User: Which surface does this nanobody cover on its target, a polymerase nucleotidyl transferase domain-containing protein?

Target: MKLIKPEEHLAIAEFKQKIIDKFGRAEVTIFGSKARGNENVYSDIDLLVLLEGEVNNSIEEEIFDLGFEVELKYDVILGIVIYSKKFWNSSGKLLPLYNNISREGIIVQ

Starting nanobody: QLQLVESGGGLVQAGGSMRLSCAASRNVGDYLMGWHRQAPGKQRELVAKIWGDRTNYADSVKGRFTISRDNTKNTVYLQMNSLKVEDTAVYYCAAWDSWDGERYWGQGTQVTVSS

Here is the predicted structure of the unmutated complex.
């Protein structure tokens, strides 16, 4: 993705790896202005995290902590949204965010 | 649209204290709230974040700054103690709505620490 700087690619890759190391299988998808190519001064890296297991407050807090580590290391701003894969593919389809990500989301390989 | 208005900035001597406020136009209890700052000639940097009861701080301010909030007043605070000249910056309040993936910024408030 040419609209994402090399350091931002490294940040996203490290974030995904930290989640996989701690929670196992997970899908990470870039959305928002970075996915649309909107180049605002305040553009952050918006990431959808889908976990295989249940998502509770404790798991969200751990993921926000991992995100914070990456934000500090790479001097980036992350916008993190977390759902279980089960919810995302069922009730989550009713969210406006679901439609936006389905059209424009970029899965992190 | 959520609006955020920072206040409380100004001039302070090194070693002093200052409290910043961020007034939100509506309830932000379910938002990830944070403070960022931008010093002259530098990129905006993360200072502190709060989500629920959890807080996180940049290493440069840990132990000196405290983020807190009062949801009854729709207000987030940054208590800054033991201020250093290096803390001189424009401080911005930010809100992240993880439900719909939207971020909001305030206009900023200047903090100047004199030696």
């Amino acid at each position: 993705m040419k609209l994402i700087k090399p350091e931002e690619h490294l940040a996203i890759a490290e974030f995904k790896q930290k989640i996989i190391d701690k929670f196992g299988r997970a899908e990470v998808t870039i959305f928002g202005s970075k996915a649309r190519g909107n180049e605002n001064v305040y553009s952050d890296i918006d990431l959808l995290v889908l976990l295989e297991g249940e998502v509770n407050n404790s798991i969200e807090e751990e993921i926000f902590d991992l995100g914070f580590e990456v934000e500090l290391k790479y001097d980036v701003i992350l916008g993190i949204v977390i759902y279980s894969k089960k919810f995302w593919n069922s009730s989550g389809k009713l969210l406006p965010l679901y439609n936006n990500i389905s059209r424009e989301g970029i899965i992190v390989q | 649209q959520l609006q955020l208005v920072e206040s409380g900035g100004g001039l302070v001597q090194a070693g002093g204290s200052m409290r910043l406020s961020c007034a939100a136009s509506r309830n932000v209890g379910d938002y990830l709230m944070g403070w960022h700052r931008q010093a002259p000639g530098k990129q905006r940097e993360l200072v502190a974040k709060i989500w629920g009861d959890r807080t996180n701080y940049a290493d440069s301010v840990k132990g000196r700054f405290t983020i807190s909030r009062d949801n009854t007043k729709n207000t987030v605070y940054l208590q800054m103690n033991s201020l250093k000249v290096e803390d001189t910056a424009v401080y911005y309040c930010a809100a992240w709505d993880s439900w719909d993936g939207e971020r909001y910024w305030g206009q900023g408030t200047q903090v100047t620490v004199s030696s």

Expert: It covers a helix face mixing acidic and hydrophobic side chains, a neighbouring hydrophobic strand and nearby loops. The structures and every shift in binding are computed, with no measurement to confirm them. Numbering runs sequentially along each chain, without an antibody scheme.

User: In the binder's CDR3, W96 lies against target G79 and I80, hydrogen bonding to the I80 backbone, while G101 grazes target F31 and V81. Does the W96Q, G101L variant improve binding?

Expert: No, a large regression is predicted, and the start remains the running best. No reliable pose emerges. Glutamine may cover the strand poorly, or leucine may crowd it.

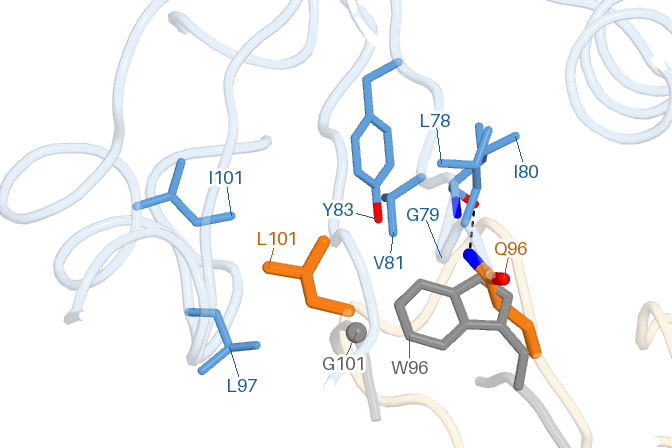
W96Q and G101L near target G79, I80 and V81, with old side chains gray, new ones orange and target residues blue. The close-ups each come from a single predicted structure, whose polar contacts are dashed; some don't hold up in repeat predictions, and the text doesn't count them.

User: Binder R54, in CDR2, rests on target E61 and forms a salt bridge with D65. In CDR3, W99 meets target L95. Is binding better after R54L and W99V, or not?

Expert: Not better; it's predicted to be far worse. The binder's placement is uncertain, but losing a positive charge beside the acidic helix and shrinking an aromatic contact could both hurt.

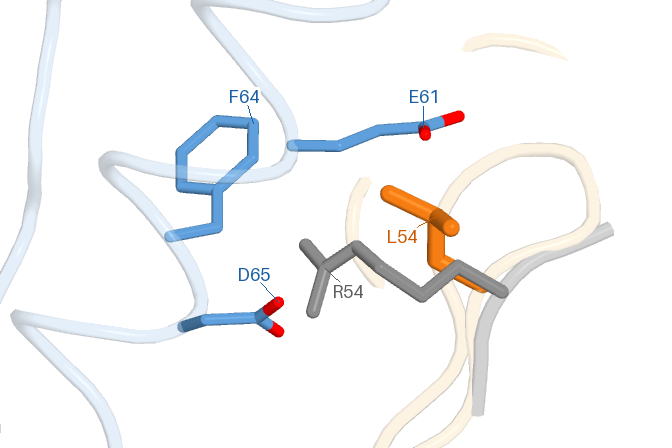
R54L, laid onto the earlier design's pose, beside target E61, F64 and D65.

User: Describe how the Y57W, G101M variant binds compared with the running best.

Expert: Binder Y57, in CDR2, only brushes target F68 and L72, as G101 does target F31 and V81. The variant is predicted to bind more weakly. Binder W57 stays peripheral and M101 settles against target V81 and L97, but binder W99 loses target L95. The added bulk may displace CDR3.

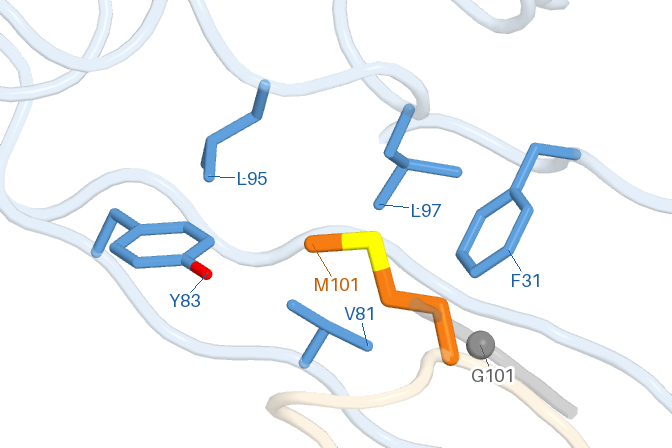
G101M among target F31, V81, L95 and L97.

User: Binder W51, in CDR2, sits against target E61 and F64. I'm thinking about W51I, with G101L at the edge of the interface. Worth it?

Expert: Probably not; binding is predicted to fall sharply, with no dependable pose. Isoleucine may cover the helix less well, but G101L also appears in an earlier loss and could be responsible.

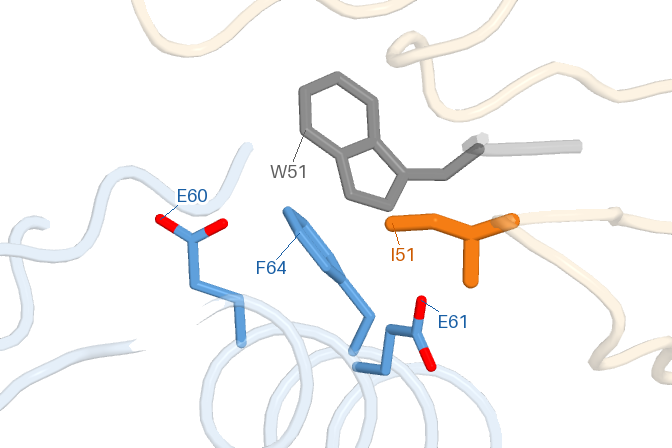
W51I beside target E60, E61 and F64.

User: Neither G52 nor D53 in CDR2 keeps a steady hold on the target. Do G52R and D53T represent an improvement?

Expert: Yes, a predicted improvement, and both carry forward into the running best. Binder R52 forms salt bridges with target E60 and E61 and lies against N57, with hydrogen bonds that include its backbone. Binder T53 makes no lasting contact. Arginine looks like the main contributor, though removing aspartate near an acidic surface may also help.

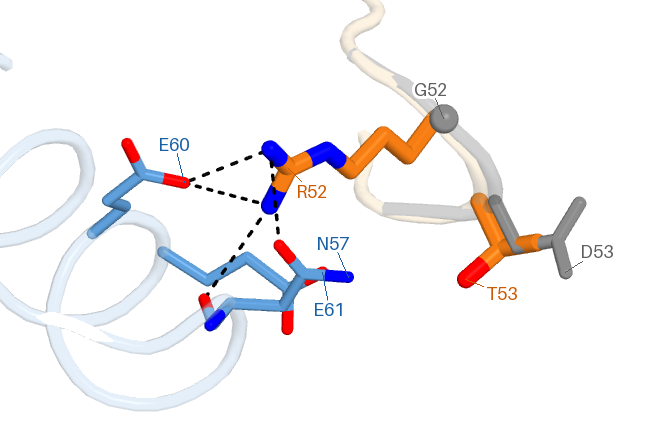
G52R and D53T near target N57, E60 and E61.

User: Binder R103, in CDR3, pairs with target D44 and hydrogen bonds to the L78 backbone. Is binding better after R103N, with R52K at that new helix contact?

Expert: No, it's predicted to be much worse. Binder N103 hydrogen bonds to target D44 but loses the salt bridge and backbone bond, while K52 merely skims target N57. Binder W51 and W96 also lose contact with target E60 and D46, respectively. Arginine's reach and broad charged tip may matter at either site.

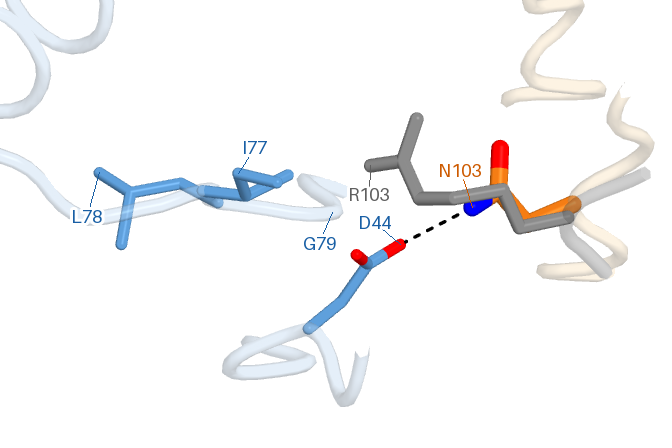
R103N beside target D44, I77 and L78.

User: How does a variant with R54E, W96Y and G101S compare with the running best?

Expert: Binder R54 now pairs with target E61 and D65, W96 touches target F31, D46, G79 and I80, and G101 remains marginal. Far weaker binding is predicted, without a trustworthy pose. Glutamate plausibly repels the acidic helix, and tyrosine may not reproduce tryptophan's bond to the target backbone.

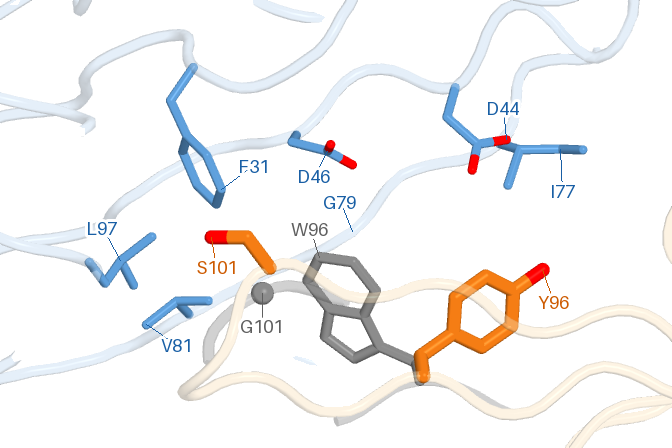
W96Y and G101S, laid onto the earlier design's pose, near target F31, D46, G79 and V81.

User: Binder N56, in CDR2, hydrogen bonds to target D65 and touches F68. Is N56S worth trying with R54V, which replaces the salt-bridging arginine?

Expert: Probably not; a steep fall in binding is expected. The pose is unresolved, but valine cannot form salt bridges, and serine may be too short to reach the helix.

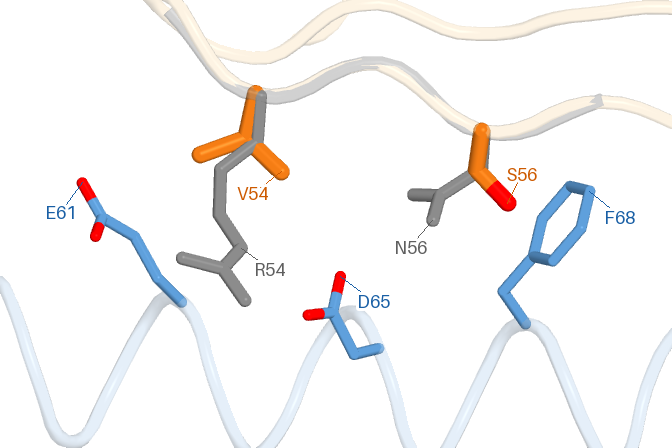
R54V and N56S, laid onto the earlier design's pose, beside target E61, D65 and F68.

User: Does the K49I, R54K, D100L variant improve binding?

Expert: Besides binder R54 and its salt bridges, this involves CDR2's K49, which touches target F68 and pairs with E71, and CDR3's D100, which grazes target L97. Predicted binding is neither better nor worse, so none is kept. Binder I49 retains target F68, K54 still pairs with target D65, and L100 stays marginal. This suggests that positive charge matters at 54, while the salt bridge from 49 is dispensable in this combination.

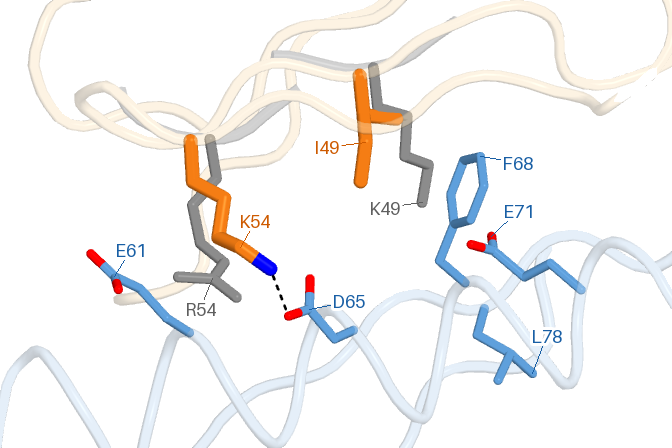
R54K and K49I near target E61, D65, F68 and E71.

User: Binder L32, in CDR1, leans on target F64, and R103 holds target D44 and L78. Is binding better after L32F and R103G, or not?

Expert: It's far worse in the prediction. Binder F32 still meets target F64, whereas G103 has no stable contact, making the lost arginine the likelier cause.

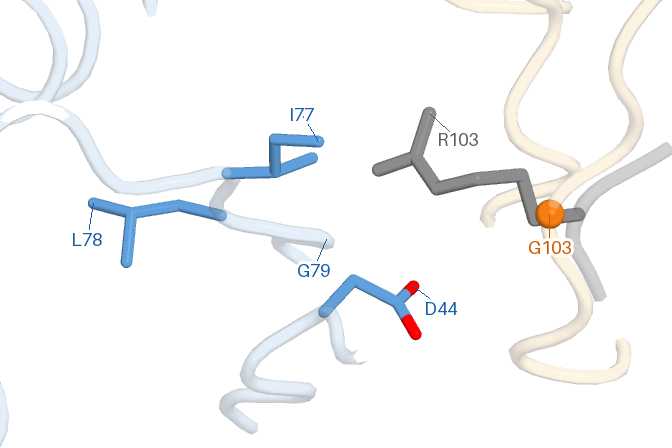
R103G beside target D44, I77 and L78.

User: Binder R52 engages target N57, E60 and E61, and binder N56 bonds to target D65. Describe binding with R52I and N56L.

Expert: It's modelled as much weaker than the running best. Binder I52 touches target N57 and E61, and L56 touches target F68, but the polar bonds at both positions vanish. Binder L46 and K49 also slip off target E71 and F68, respectively. Lost charge pairing at 52 is a plausible cause.

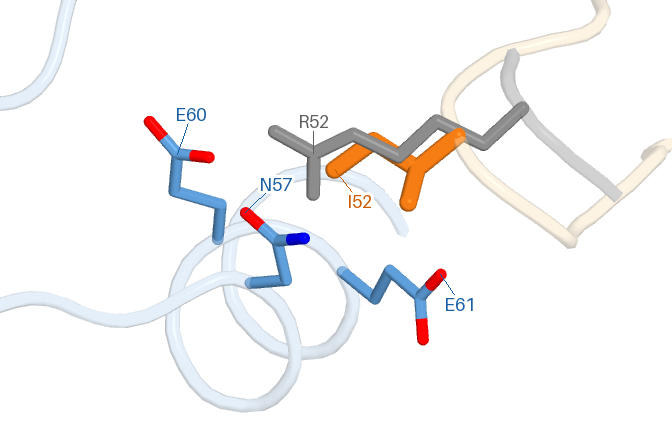
R52I beside target N57, E60 and E61.

User: I'm thinking about N56Y and D100L, at the binder positions facing target D65 and F68 and skimming L97. Worth it?

Expert: Probably, yes. A gain in binding is predicted, and both join the running best. Binder Y56 keeps the hydrogen bond to target D65 while lying against D65 and F68; L100 only brushes target L95 and L97. Elsewhere, binder R103 gains a salt bridge with target D46, although the framework loses some packing and its E45 approaches the like-charged target D75. Fuller coverage of the helix may explain the gain.

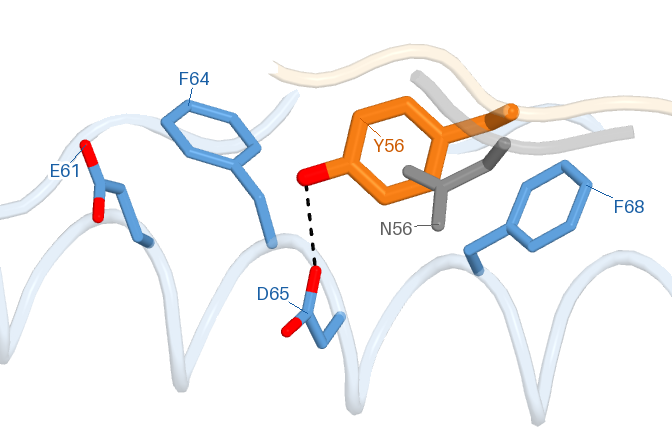
N56Y beside target F64, D65 and F68.

User: Binder W51 now covers target E60, E61 and F64. Is W51R an improvement when Y56K also replaces that tyrosine?

Expert: No; predicted binding is about the same, and the running best stands. Binder R51 forms salt bridges with target E60 and E61 and still meets F64, while K56 pairs with target D65. However, binder R52 loses its bridge to target E60, and R54 its bridge to target E61. The positive residues may be competing for the same partners.

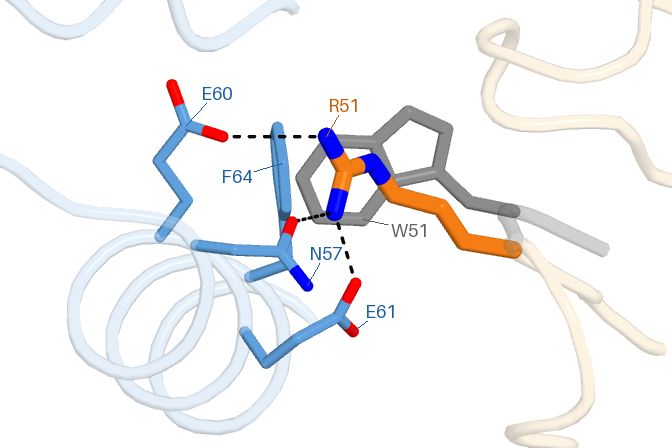
W51R among target N57, E60, E61 and F64.

User: Binder W99 now rests on target Y83, with a backbone hydrogen bond, and G101 hardly reaches target F31, V81 and L97. Is binding better after W99Y and G101Y?

Expert: No, it's predicted to be far worse. Binder Y99 shifts to target L95 and Y101 presses against target F31, V81 and L97, while binder W96 loses target D46 and V81. As with methionine, filling the space at 101 seems to unsettle neighbouring contacts.

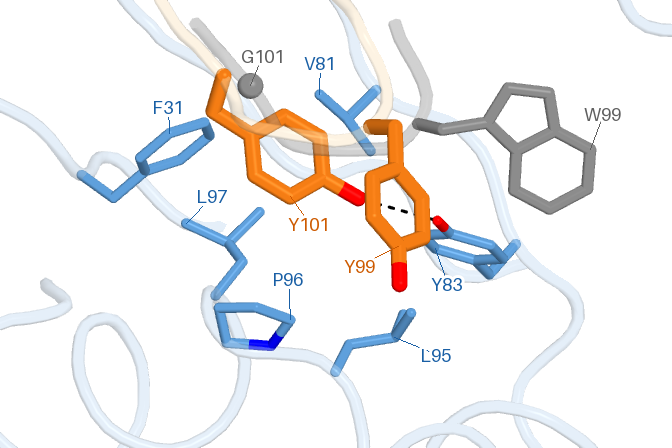
G101Y and W99Y near target F31, V81, Y83, L95 and L97.

User: Binder Y56 bonds to target D65, and R103 pairs with target D44 and D46. How does the Y56F, R103P variant compare?

Expert: It's expected to bind far more weakly than the running best, and no convincing pose appears. Phenylalanine lacks the hydroxyl, while proline removes the charge and may distort CDR3. Earlier losses involving 103 make proline the stronger suspect.

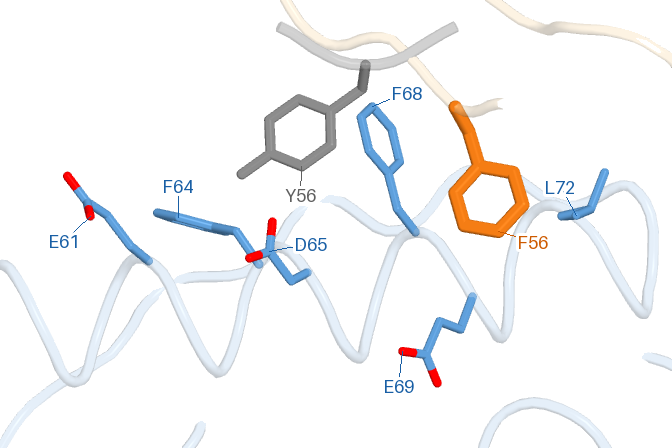
Y56F beside target F64, D65 and F68.

User: Binder L32 touches target F64, while S98 in CDR3 skims target F64 and I80 through I82. Are L32T and S98N worth it?

Expert: Not for binding; little difference is expected, so neither is kept. Binder T32 lets go of target F64 and N98 picks it up, so the effects may cancel.

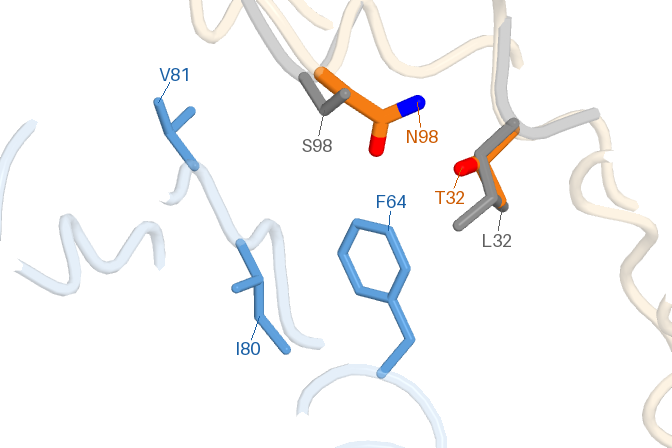
S98N and L32T near target F64, I80 and V81.

User: Binder Y56 lies on target D65 and F68, Y57 brushes target F68 and L72, and W99 holds target Y83. Do Y56M, Y57W and W99F improve binding?

Expert: Yes, an improvement is predicted, and this becomes the running best. Binder M56 gives up the hydrogen bond but spreads across target F64, D65 and F68. Binder F99 settles on target L95 and P96, while W57 remains peripheral. Binder L46 gains target E71 and L72, and S98 gains target V81, though R103 loses its bridge to target D46. Better hydrophobic fit is a reasonable inference, with no single change isolated.

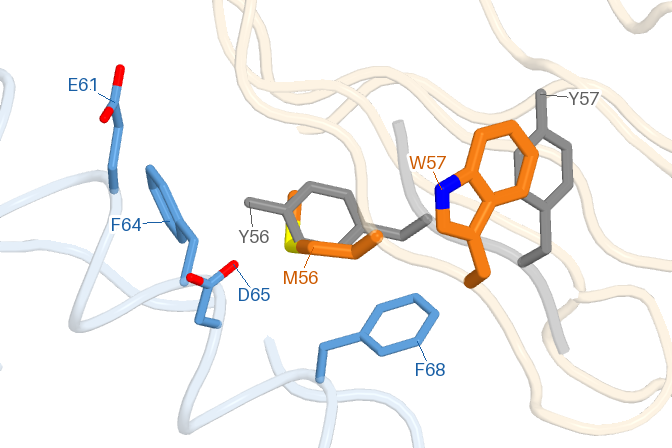
Y56M and Y57W near target F64, D65 and F68.

User: Binder M56 spans that helix patch, and R103 now contacts target D44, I77 and the L78 backbone. Is binding better after M56N and R103A, or not?

Expert: Not better; a large drop is predicted. Binder N56 recovers its bond to target D65 but leaves F64, and A103 touches only target Y42. Binder F99 also trades target P96 for a backbone bond to Y83. Losing arginine's polar contacts probably contributes, perhaps alongside reduced packing.

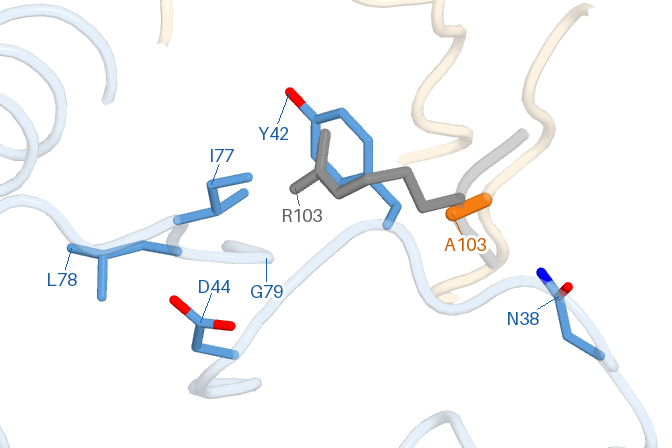
R103A near target Y42, D44, I77 and L78.

User: Which design ranks best overall?

Expert: The one carrying G52R, D53T, N56M, Y57W, W99F and D100L. It is predicted to bind far better than the start, with a confidently modelled interface.

Its sequence: QLQLVESGGGLVQAGGSMRLSCAASRNVGDYLMGWHRQAPGKQRELVAKIWRTRTMWADSVKGRFTISRDNTKNTVYLQMNSLKVEDTAVYYCAAWDSFLGERYWGQGTQVTVSS

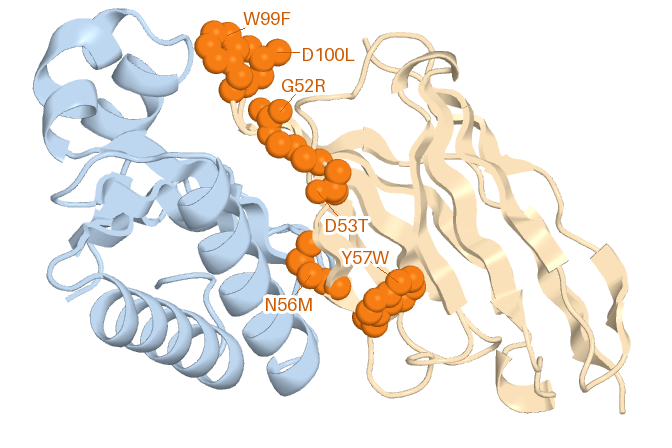
The whole final complex, with the target pale blue, the binder pale orange and side chains that differ from the start as orange spheres.

User: What does this target want from a binder?

Expert: Along the helix, the predictions favor positive charge beside hydrophobic packing. That means arginine at binder 52, near target N57, and arginine or lysine at 54, facing target D65. Binder R52 keeps only its hydrogen bonding in the best design, so its salt bridges may not be essential. Binder W51 and M56 cover target F64, with M56 and framework L46 covering target F68.

Along the strand, they favor binder W96 and R103, which both hydrogen bond to the target backbone, with R103 also pairing with target D44. Framework H36 and W105 cover target I77, while hydrophobic binder F99 and L100 meet the target loop around P96.

Every round combines changes, so individual roles remain inferences. Still, the predictions argue against removing the positive charge at binder 54, replacing R52, W96 or R103, or giving G101 a side chain, even one that adds contacts of its own.